User: The target is a Crp/Fnr family transcriptional regulator from Bacteroidota.

Target sequence: MLPPFLIAELNRANVSPDLMEQILKHTSFLDVKSQTLLVRPGDVCANVFLVLSGGFVCRYVDDVLDIEKTINFYMPDLHPFMSCVDSFFSGLPTRCELRAISNATLLTISKKDLEALVATDIHFFRFYHSLVTTALQEENDFKLKIISYTSEQLYQYLISTFPGIIQRVPSRFIAEFMGISPEWLSKLKHKI

Starting binder: MADSNDILLEVLEDAHRAYEKDLKESLEAWRELRRARRRSGDGGDDDEDEEVEEMLERLLRLVRSLLRRNERARERRRRRRRR

A model of the two together, with the target as the first chain:
């Protein structure tokens, strides 16, 4: 069963009931336990996930260089469409992980099945590419904005823009995203 | 060493370049299909075919603009570090 908000978006895009049935046919439901690595560094991530409940972080991980950096958060009310974007479009192994930060439920569909639908229906073609380009543009704007912020500005931006993020995402991943120590984040939490 | 902010942009830029490649390949395939249809005299969904080609061209321009914005942002950061 596709969630009501997605059915509404597909209706607005003039996607037919027959095409919605084809989308559902290629869609799977997943239950994922907290701390599960849905995608590991070195995997090819050829799926899009829609987060229905719970949340995920995307982390760049390089064990050789000892680098770990949280680069995105995914939750139903924040950024529900999830993938490893460095792998999804290229088909190359990802340098990232997708880690559940709570028990979560997802829908998933493969890139191959999406592309087949895109090739056969102009309404889905418009819907898919509109979603992709909007997501890429919004993430680019967000990233360019936050790299100019001080730690205090970034913290204020996160809590005002993403209500409840501090309570929903473990502090270590928020500190990783911000590029600060957990101790500095703790100070910011108390100061504000 | 990889700067923390460089990682944020680098992952996104890799996605932009890969999507750009996919769009370019789709556009060329679509142009070949349209040329073949015109040679055979099959004038089926000409308006729809034109819309798909125009949309692919627009998407390519959008993705290329995102890559330029990131390049300009990186250059501004390099200049500020050199000062």
């Amino acid at each position: 069963m596709l969630p009501p908000f997605l059915i509404a978006e597909l209706n607005r895009a003039n996607v037919s009931p027959d095409l919605m049935e084809q989308i559902l046919k290629h869609t799977s439901f997943l239950d994922v336990k907290s701390q599960t690595l849905l995608v590991r560094p070195g995997d090819v991530c050829a799926n899009v996930f829609l987060v229905l409940s719970g949340g995920f972080v995307c982390r760049y991980v390089d064990d050789v260089l000892d680098i770990e950096k949280t680069i995105n958060f995914y939750m139903p009310d924040l950024h529900p469409f999830m993938s490893c974007v460095d792998s999804f479009f290229s088909g190359l192994p990802t340098r990232c992980e997708l880690r559940a930060i709570s028990n979560a439920t997802l829908l998933t569909i493969s890139k191959k099945d999406l592309e087949a639908l895109v090739a056969t229906d102009i309404h889905f073609f418009r819907f898919y590419h509109s979603l992709v380009t909007t997501a890429l543009q919004e993430e680019n704007d967000f990233k360019l904005k936050i790299i100019s912020y001080t730690s205090e500005q970034l913290y204020q931006y996160l809590i005002s823009t993403f209500p409840g993020i501090i309570q929903r995402v473990p502090s270590r991943f928020i500190a990783e995203f911000m590029g600060i120590s957990p101790e500095w984040l703790s100070k910011l939490k108390h100061k504000i | 060493m990889a700067d923390s902010n460089d990682i944020l942009l680098e992952v996104l830029e890799d996605a932009h370049r890969a999507y750009e490649k996919d769009l370019k390949e789709s556009l060329e395939a679509w142009r070949e299909l349209r040329r073949a249809r015109r040679r055979s005299g099959d004038g089926g969904d000409d308006d729809e075919d034109e819309e798909v080609e125009e949309m692919l061209e627009r998407l390519l321009r959008l993705v290329r603009s995102l890559l330029r914005r990131n390049e300009r942002a990186r250059e501004r950061r390099r200049r500020r570090r050199r000062r």

Every structure and every effect on binding discussed here is computed rather than measured. What happens with the binder edits H16N, R69F and N70L?

Advisor: Computed binding goes down sharply, so the starting design remains the parent. Phe69 cannot make the salt bridge from Arg69 to the target's Asp141, and Leu70 trades a hydrogen bond to target Asn140 for contact with Leu144. Asn16 bonds to that same Asn140 but no longer reaches target Leu136. Putting hydrophobic side chains opposite polar partners is a plausible cost, though the edits are not separated.

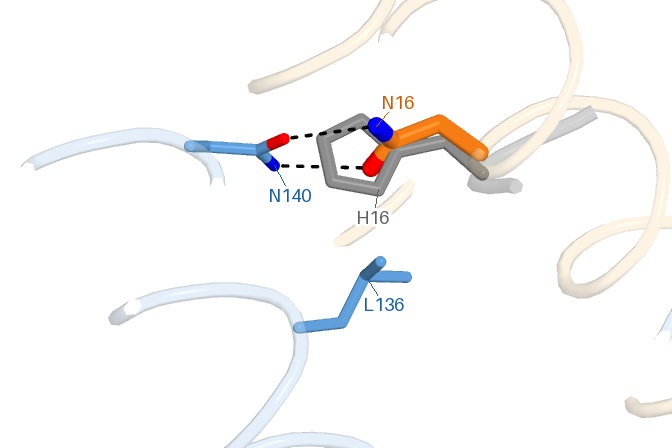
H16N beside target Leu136 and Asn140, with the old side chain in gray, the new one in orange and target residues in blue. The close-ups each come from a single predicted structure, whose polar contacts are dashed; the text counts only contacts that most of the models share.

User: What about D22Y with W30Y?

Advisor: Computed binding goes up, and this design becomes the parent. Asp22 pairs with the target's Lys111 but also sits near the negatively charged Glu115. Tyr22 gives up the salt bridge, removes that repulsion, hydrogen-bonds to Glu115 and rests against target Phe89. Binder position 30 makes no steady contact before or after, so D22Y is the likelier cause, although it is not tested alone.

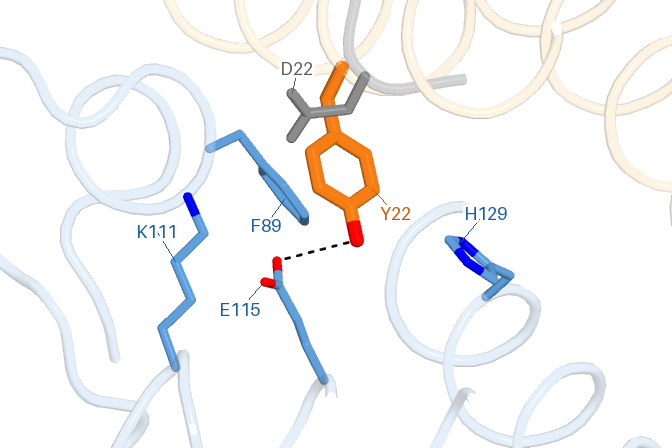
D22Y with target Phe89, Lys111, Glu115 and His129.

User: How does the step with Y19M and L59H turn out?

Advisor: It sends computed binding far down, and neither edit is kept. The binder's Tyr19 lies among target Phe89, His129, Val132, Thr133 and Leu136, with a hydrogen bond to His129. Methionine retains the hydrophobic neighbours but loses His129 and Thr133. On the second helix, His59 forms its own bond to His129, which apparently does not make up for the missing tyrosine.

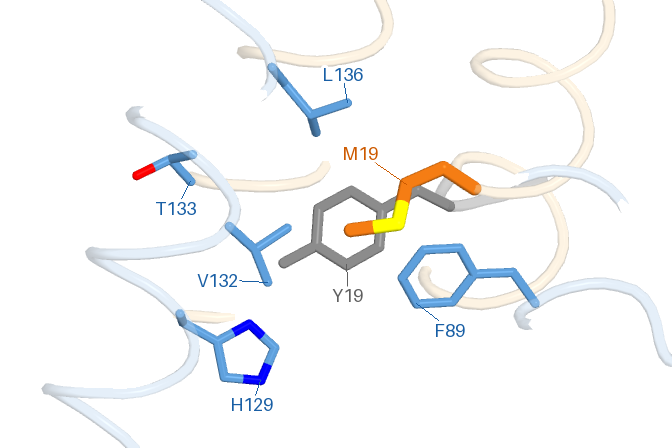
Y19M among target Phe89, His129, Val132, Thr133 and Leu136.

User: And L66Y together with R77D?

Advisor: Computed binding goes down a long way, leaving the parent as it is. Leu66 fits against the target's Leu136, Gln137 and Asn140, whereas Tyr66 keeps only Gln137, albeit with a hydrogen bond. The ring may be too large to sit where leucine does. At binder position 77, only a glancing contact with target Ile147 disappears.

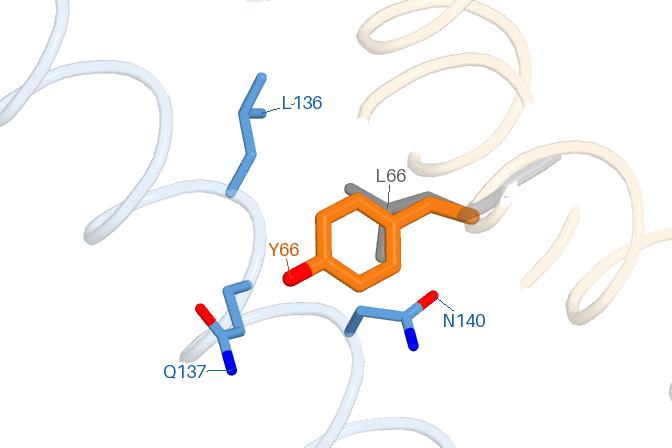
L66Y next to target Leu136, Gln137 and Asn140.

User: What do S4N and R69W do?

Advisor: They bring computed binding down steeply and are discarded. Asn4 touches the target's Lys69 without the hydrogen bond that serine makes. On the binder's second helix, Trp69 leans on target Asn140, abandoning arginine's salt bridge to Asp141 and its contact with Leu144. Each edit removes a polar interaction, so either could be responsible.

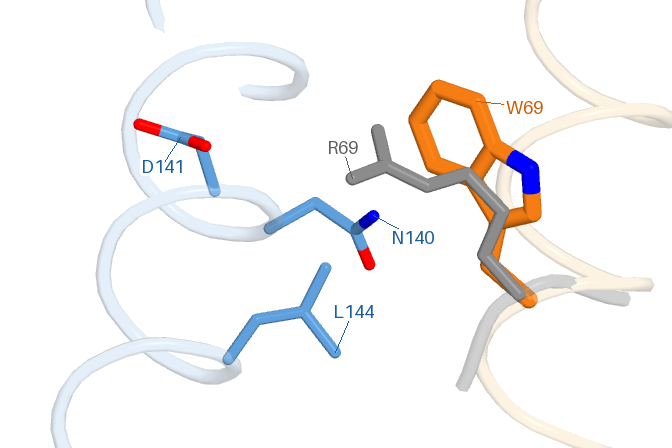
R69W with target Asn140, Asp141 and Leu144.

User: What comes of S4Q, L8Y and A15N?

Advisor: With these, computed binding goes up, and all three join the parent. The longer Gln4 hydrogen-bonds to the target backbone at Thr70, Glu176 and Phe177, replacing serine's bond to Lys69. Tyr8 keeps leucine's contacts with target Ile71 and Lys143, leaves Lys69, and reaches Ile146 and Phe177, bonding to the latter's backbone. Asn15 stays against target Val85 and adds a bond to the backbone of Asp86. Supplying partners for accessible backbone groups seems to be the shared benefit, but no single edit can take the credit.

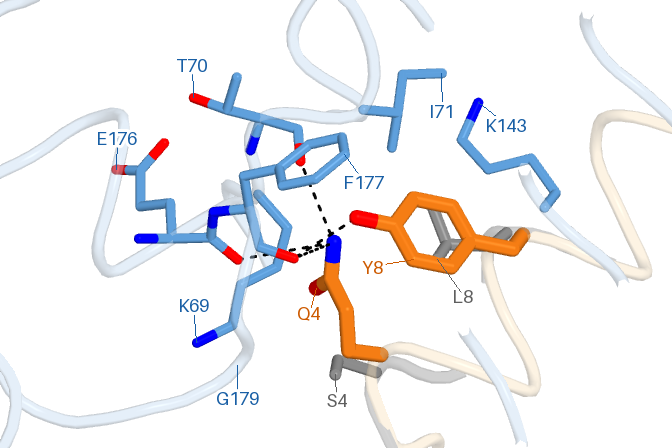
L8Y and S4Q with target Lys69, Thr70, Ile71, Lys143, Glu176, Phe177 and Gly179.

User: How about Y22W and L59Q?

Advisor: Computed binding goes down, so both are dropped. Trp22 preserves tyrosine's interactions with target Phe89 and Glu115 and also reaches Tyr128 and His129. Gln59 exchanges leucine's contact with target His129 for a hydrogen bond to Thr133, while the binder's Met55 loses target Ile122. The contacts do not clearly explain the decline, though partly burying a polar glutamine could contribute.

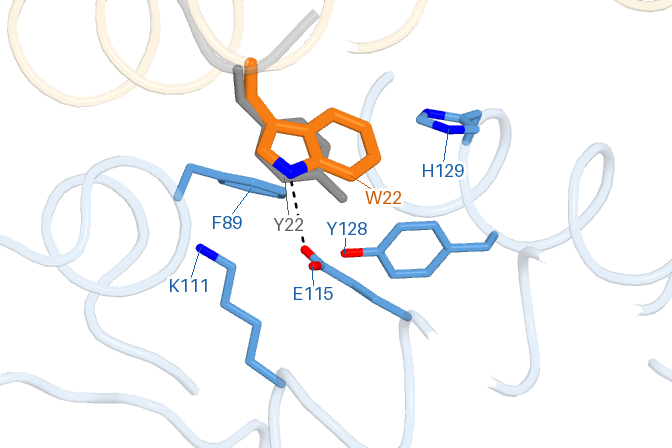
Y22W surrounded by target Phe89, Lys111, Glu115, Tyr128 and His129.

User: What is the effect of N5A, G43R and S65A?

Advisor: Computed binding stays about level, and the parent is retained. Ala5 still touches the target's Ile147 but lacks asparagine's hydrogen bond to its backbone, which suggests that this bond adds little. Binder positions 43, in the loop, and 65, on the second helix, have no lasting contact with the target in either form.

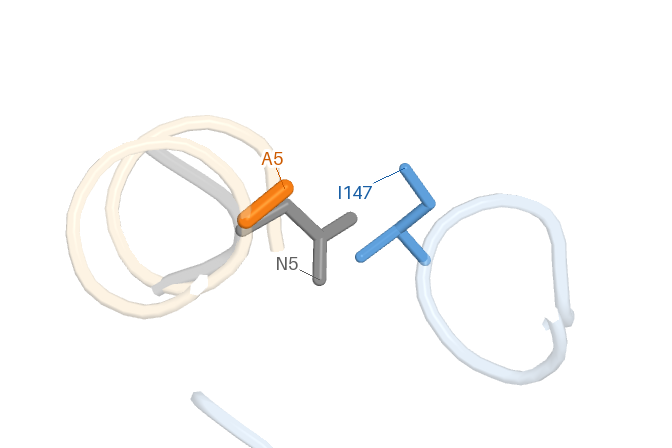
N5A beside target Ile147.

User: Where do Q4L, A18D and L59H lead?

Advisor: They take computed binding down, and none is adopted. Leu4 still touches the target's Lys69, but without an amide it cannot make glutamine's bonds to the backbone of Thr70, Glu176 and Phe177. Asp18 only skims the surface and brings a negative charge toward target Asp86, where alanine rests in the parent. His59 keeps target His129, adds Ser130 and bonds to Thr133. The lost backbone bonds are a likely cost, though the other two edits may share the blame.

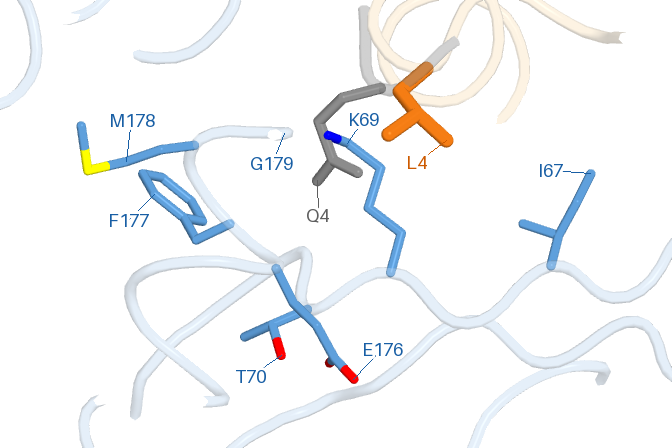
Q4L with target Ile67, Lys69, Thr70 and the stretch from Glu176 to Gly179.

User: And if N5A is paired with E48A?

Advisor: Computed binding hardly moves, and the edits are not carried forward. Ala5 behaves as before, and Ala48 only grazes the target's Ile122, against which Glu48 rests. Both positions lie toward the ends of the interface and appear to tolerate a small side chain.

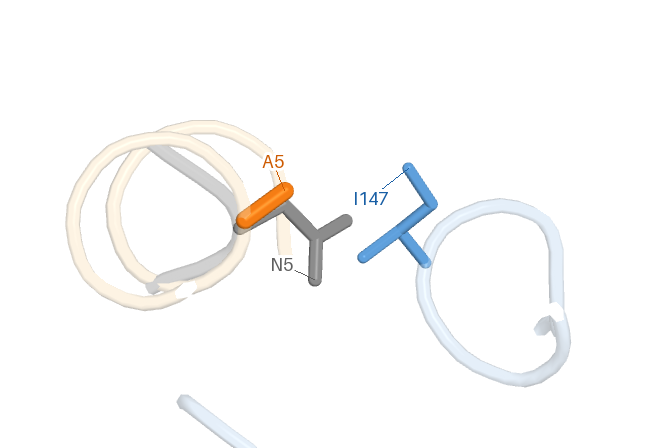
N5A and its target neighbour Ile147.

User: What follows from I7F and D14H?

Advisor: Computed binding goes down heavily, so the parent stands. Phe7 keeps isoleucine's contacts with target Tyr60 and Lys69 and adds Ile67. His14 replaces aspartate's repulsion from target Asp86 with a hydrogen bond, but forfeits the salt bridge to Arg95. The unedited Gln4 of the binder also loses its backbone bonds to target Thr70, Glu176 and Phe177, finding Met178 instead. The bulkier ring may displace that end of the helix, and the missing salt bridge may matter too.

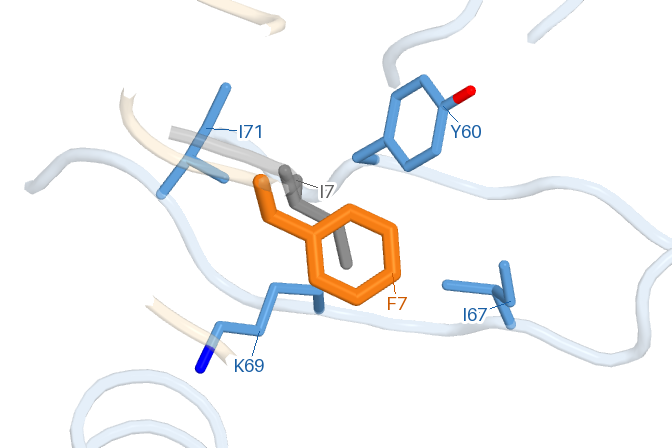
I7F near target Tyr60, Ile67, Lys69 and Ile71.

User: How do E10M and D49H fare?

Advisor: They leave computed binding essentially unchanged, and the parent stays. Glu10 hydrogen-bonds to the target's Tyr60 and forms a salt bridge with Arg95, while Met10 simply lies against both. Nonpolar contact seems able to stand in for the polar interactions here. Binder position 49 does not engage the target with either side chain.

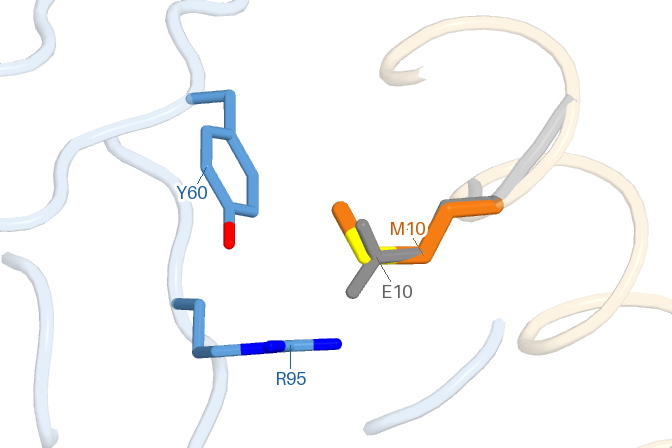
E10M with target Tyr60 and Arg95.

User: What does the step with N15I, M55I and N70F give?

Advisor: Computed binding goes down by a wide margin, and all three are set aside. Ile15 touches target Val85 and Asp86 but cannot make asparagine's backbone bond. Ile55 holds on to target Phe125 and Arg126 but lacks methionine's reach to Ile122. Phe70 lies on target Asn140 and Leu144 without the hydrogen bond to Asn140, and the binder's Gln4 again loses its backbone partners. As with leucine at binder position 70, trading a hydrogen bond for hydrophobic bulk looks unfavorable, though neither edit is isolated.

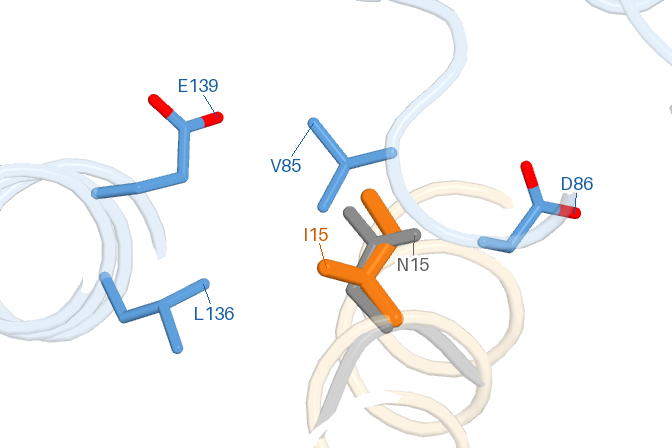
N15I among target Val85, Asp86, Leu136 and Glu139.

User: And D14A, Y19T and L66A?

Advisor: These drive computed binding far down and are not kept. Ala14 has no salt bridge to the target's Arg95. Thr19 retains only Phe89 from tyrosine's broad set of target neighbours, and Ala66 loses target Leu136 and Gln137, merely brushing Asn140 and Lys143. The backbone bonds of binder Gln4 go as well. Shrinking side chains on both helices probably leaves the middle of the interface poorly filled.

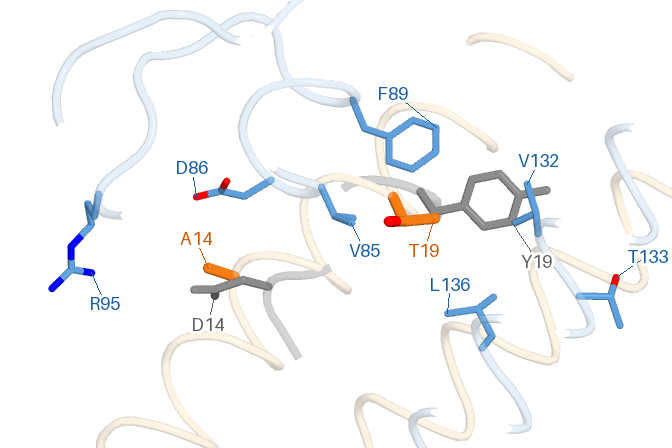
Y19T and D14A with target Val85, Asp86, Phe89, Arg95, Val132, Thr133 and Leu136.

User: What about L9M, L12Q and Y19F?

Advisor: Computed binding goes down, and the parent is unchanged. Phe19, like methionine earlier, keeps target Phe89, Val132 and Leu136 but loses Thr133 and the bond to His129, which hints that the tyrosine hydroxyl matters. Gln12 keeps target Glu139 but gives up leucine's contacts with Asn140 and Lys143. Met9 settles against target Lys143 and Ile147, whereas leucine hardly reaches the surface. Binder Gln4 also loses its backbone bonds, so the hydroxyl is only one candidate.

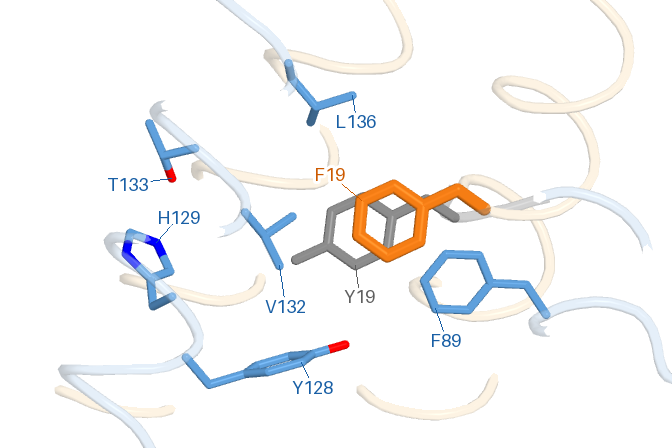
Y19F among target Phe89, Tyr128, His129, Val132, Thr133 and Leu136.

User: How does N5A do alongside R69W?

Advisor: The pair pulls computed binding down and is dropped. Ala5 once more loses the backbone bond to target Ile147. Trp69 stays against target Leu144 this time but cannot pair with Asp141. Since N5A appears in two steps with little net effect, the loss of arginine's salt bridge is the likelier cause.

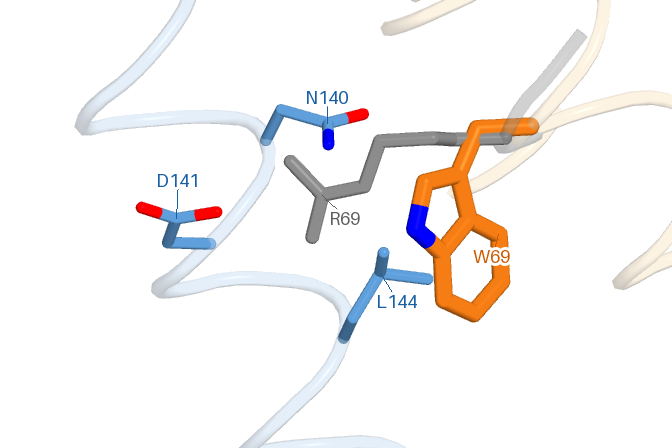
R69W next to target Asn140, Asp141 and Leu144.

User: What happens with E48T and L66F?

Advisor: Computed binding goes down, so neither enters the parent. Thr48 touches the target's Ile122 just as glutamate does. Phe66 keeps target Leu136 and Gln137 but loses Asn140, and binder Gln4 lets go of the target backbone. Position 48 seems to tolerate alanine, which points toward L66F. With tyrosine, alanine and phenylalanine all appearing in declines, position 66 probably calls for something of leucine's size and shape.

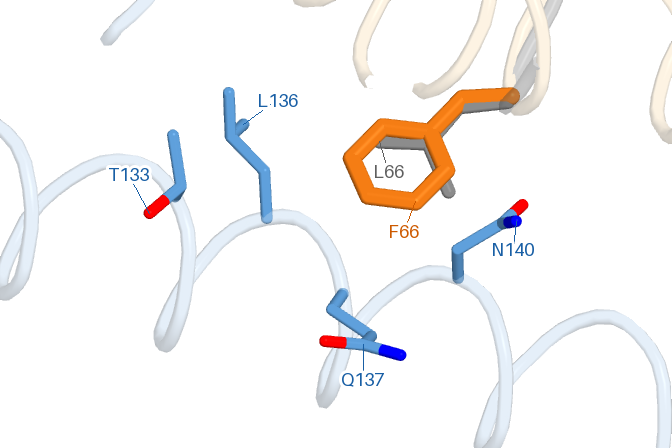
L66F with target Thr133, Leu136, Gln137 and Asn140.

User: Which design is best overall?

Advisor: It is the parent carrying S4Q, L8Y, A15N, D22Y and W30Y. Its computed binding is far above that of the starting design, and its interface is predicted with confidence.

Final binder: MADQNDIYLEVLEDNHRAYEKYLKESLEAYRELRRARRRSGDGGDDDEDEEVEEMLERLLRLVRSLLRRNERARERRRRRRRR

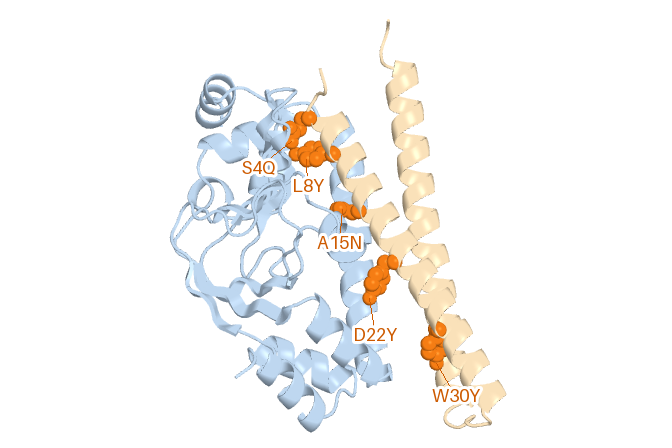
The whole final complex, with the target in pale blue, the binder in pale orange and the side chains that differ from the start as orange spheres.

User: What does this target want from a binder?

Advisor: The predictions favor side chains that fit closely and also supply a hydrogen bond. On the binder's first helix, that means Gln4 and Tyr8 reaching the target backbone around Phe177, Asn15 bonding to the backbone of target Asp86, Tyr19 filling the patch beside target His129, and an uncharged Tyr22 facing target Glu115. On the second helix, they favor nonpolar side chains at 52, 55, 56 and 59 along target Ile122, Phe125 and His129, leucine at 66, Arg69 opposite target Asp141 and Asn70 opposite target Asn140. Binder positions 5, 10 and 48 appear more forgiving.

The predictions argue against replacing Tyr19, putting rings or alanine at 66, placing polar residues at 59, and swapping the polar groups at 4, 15, 69 or 70 for hydrophobic ones. The backbone bonds of Gln4 also deserve watching, since they vanish in several unfavorable steps that edit other positions. Because every step combines edits, these preferences for individual positions remain inferences.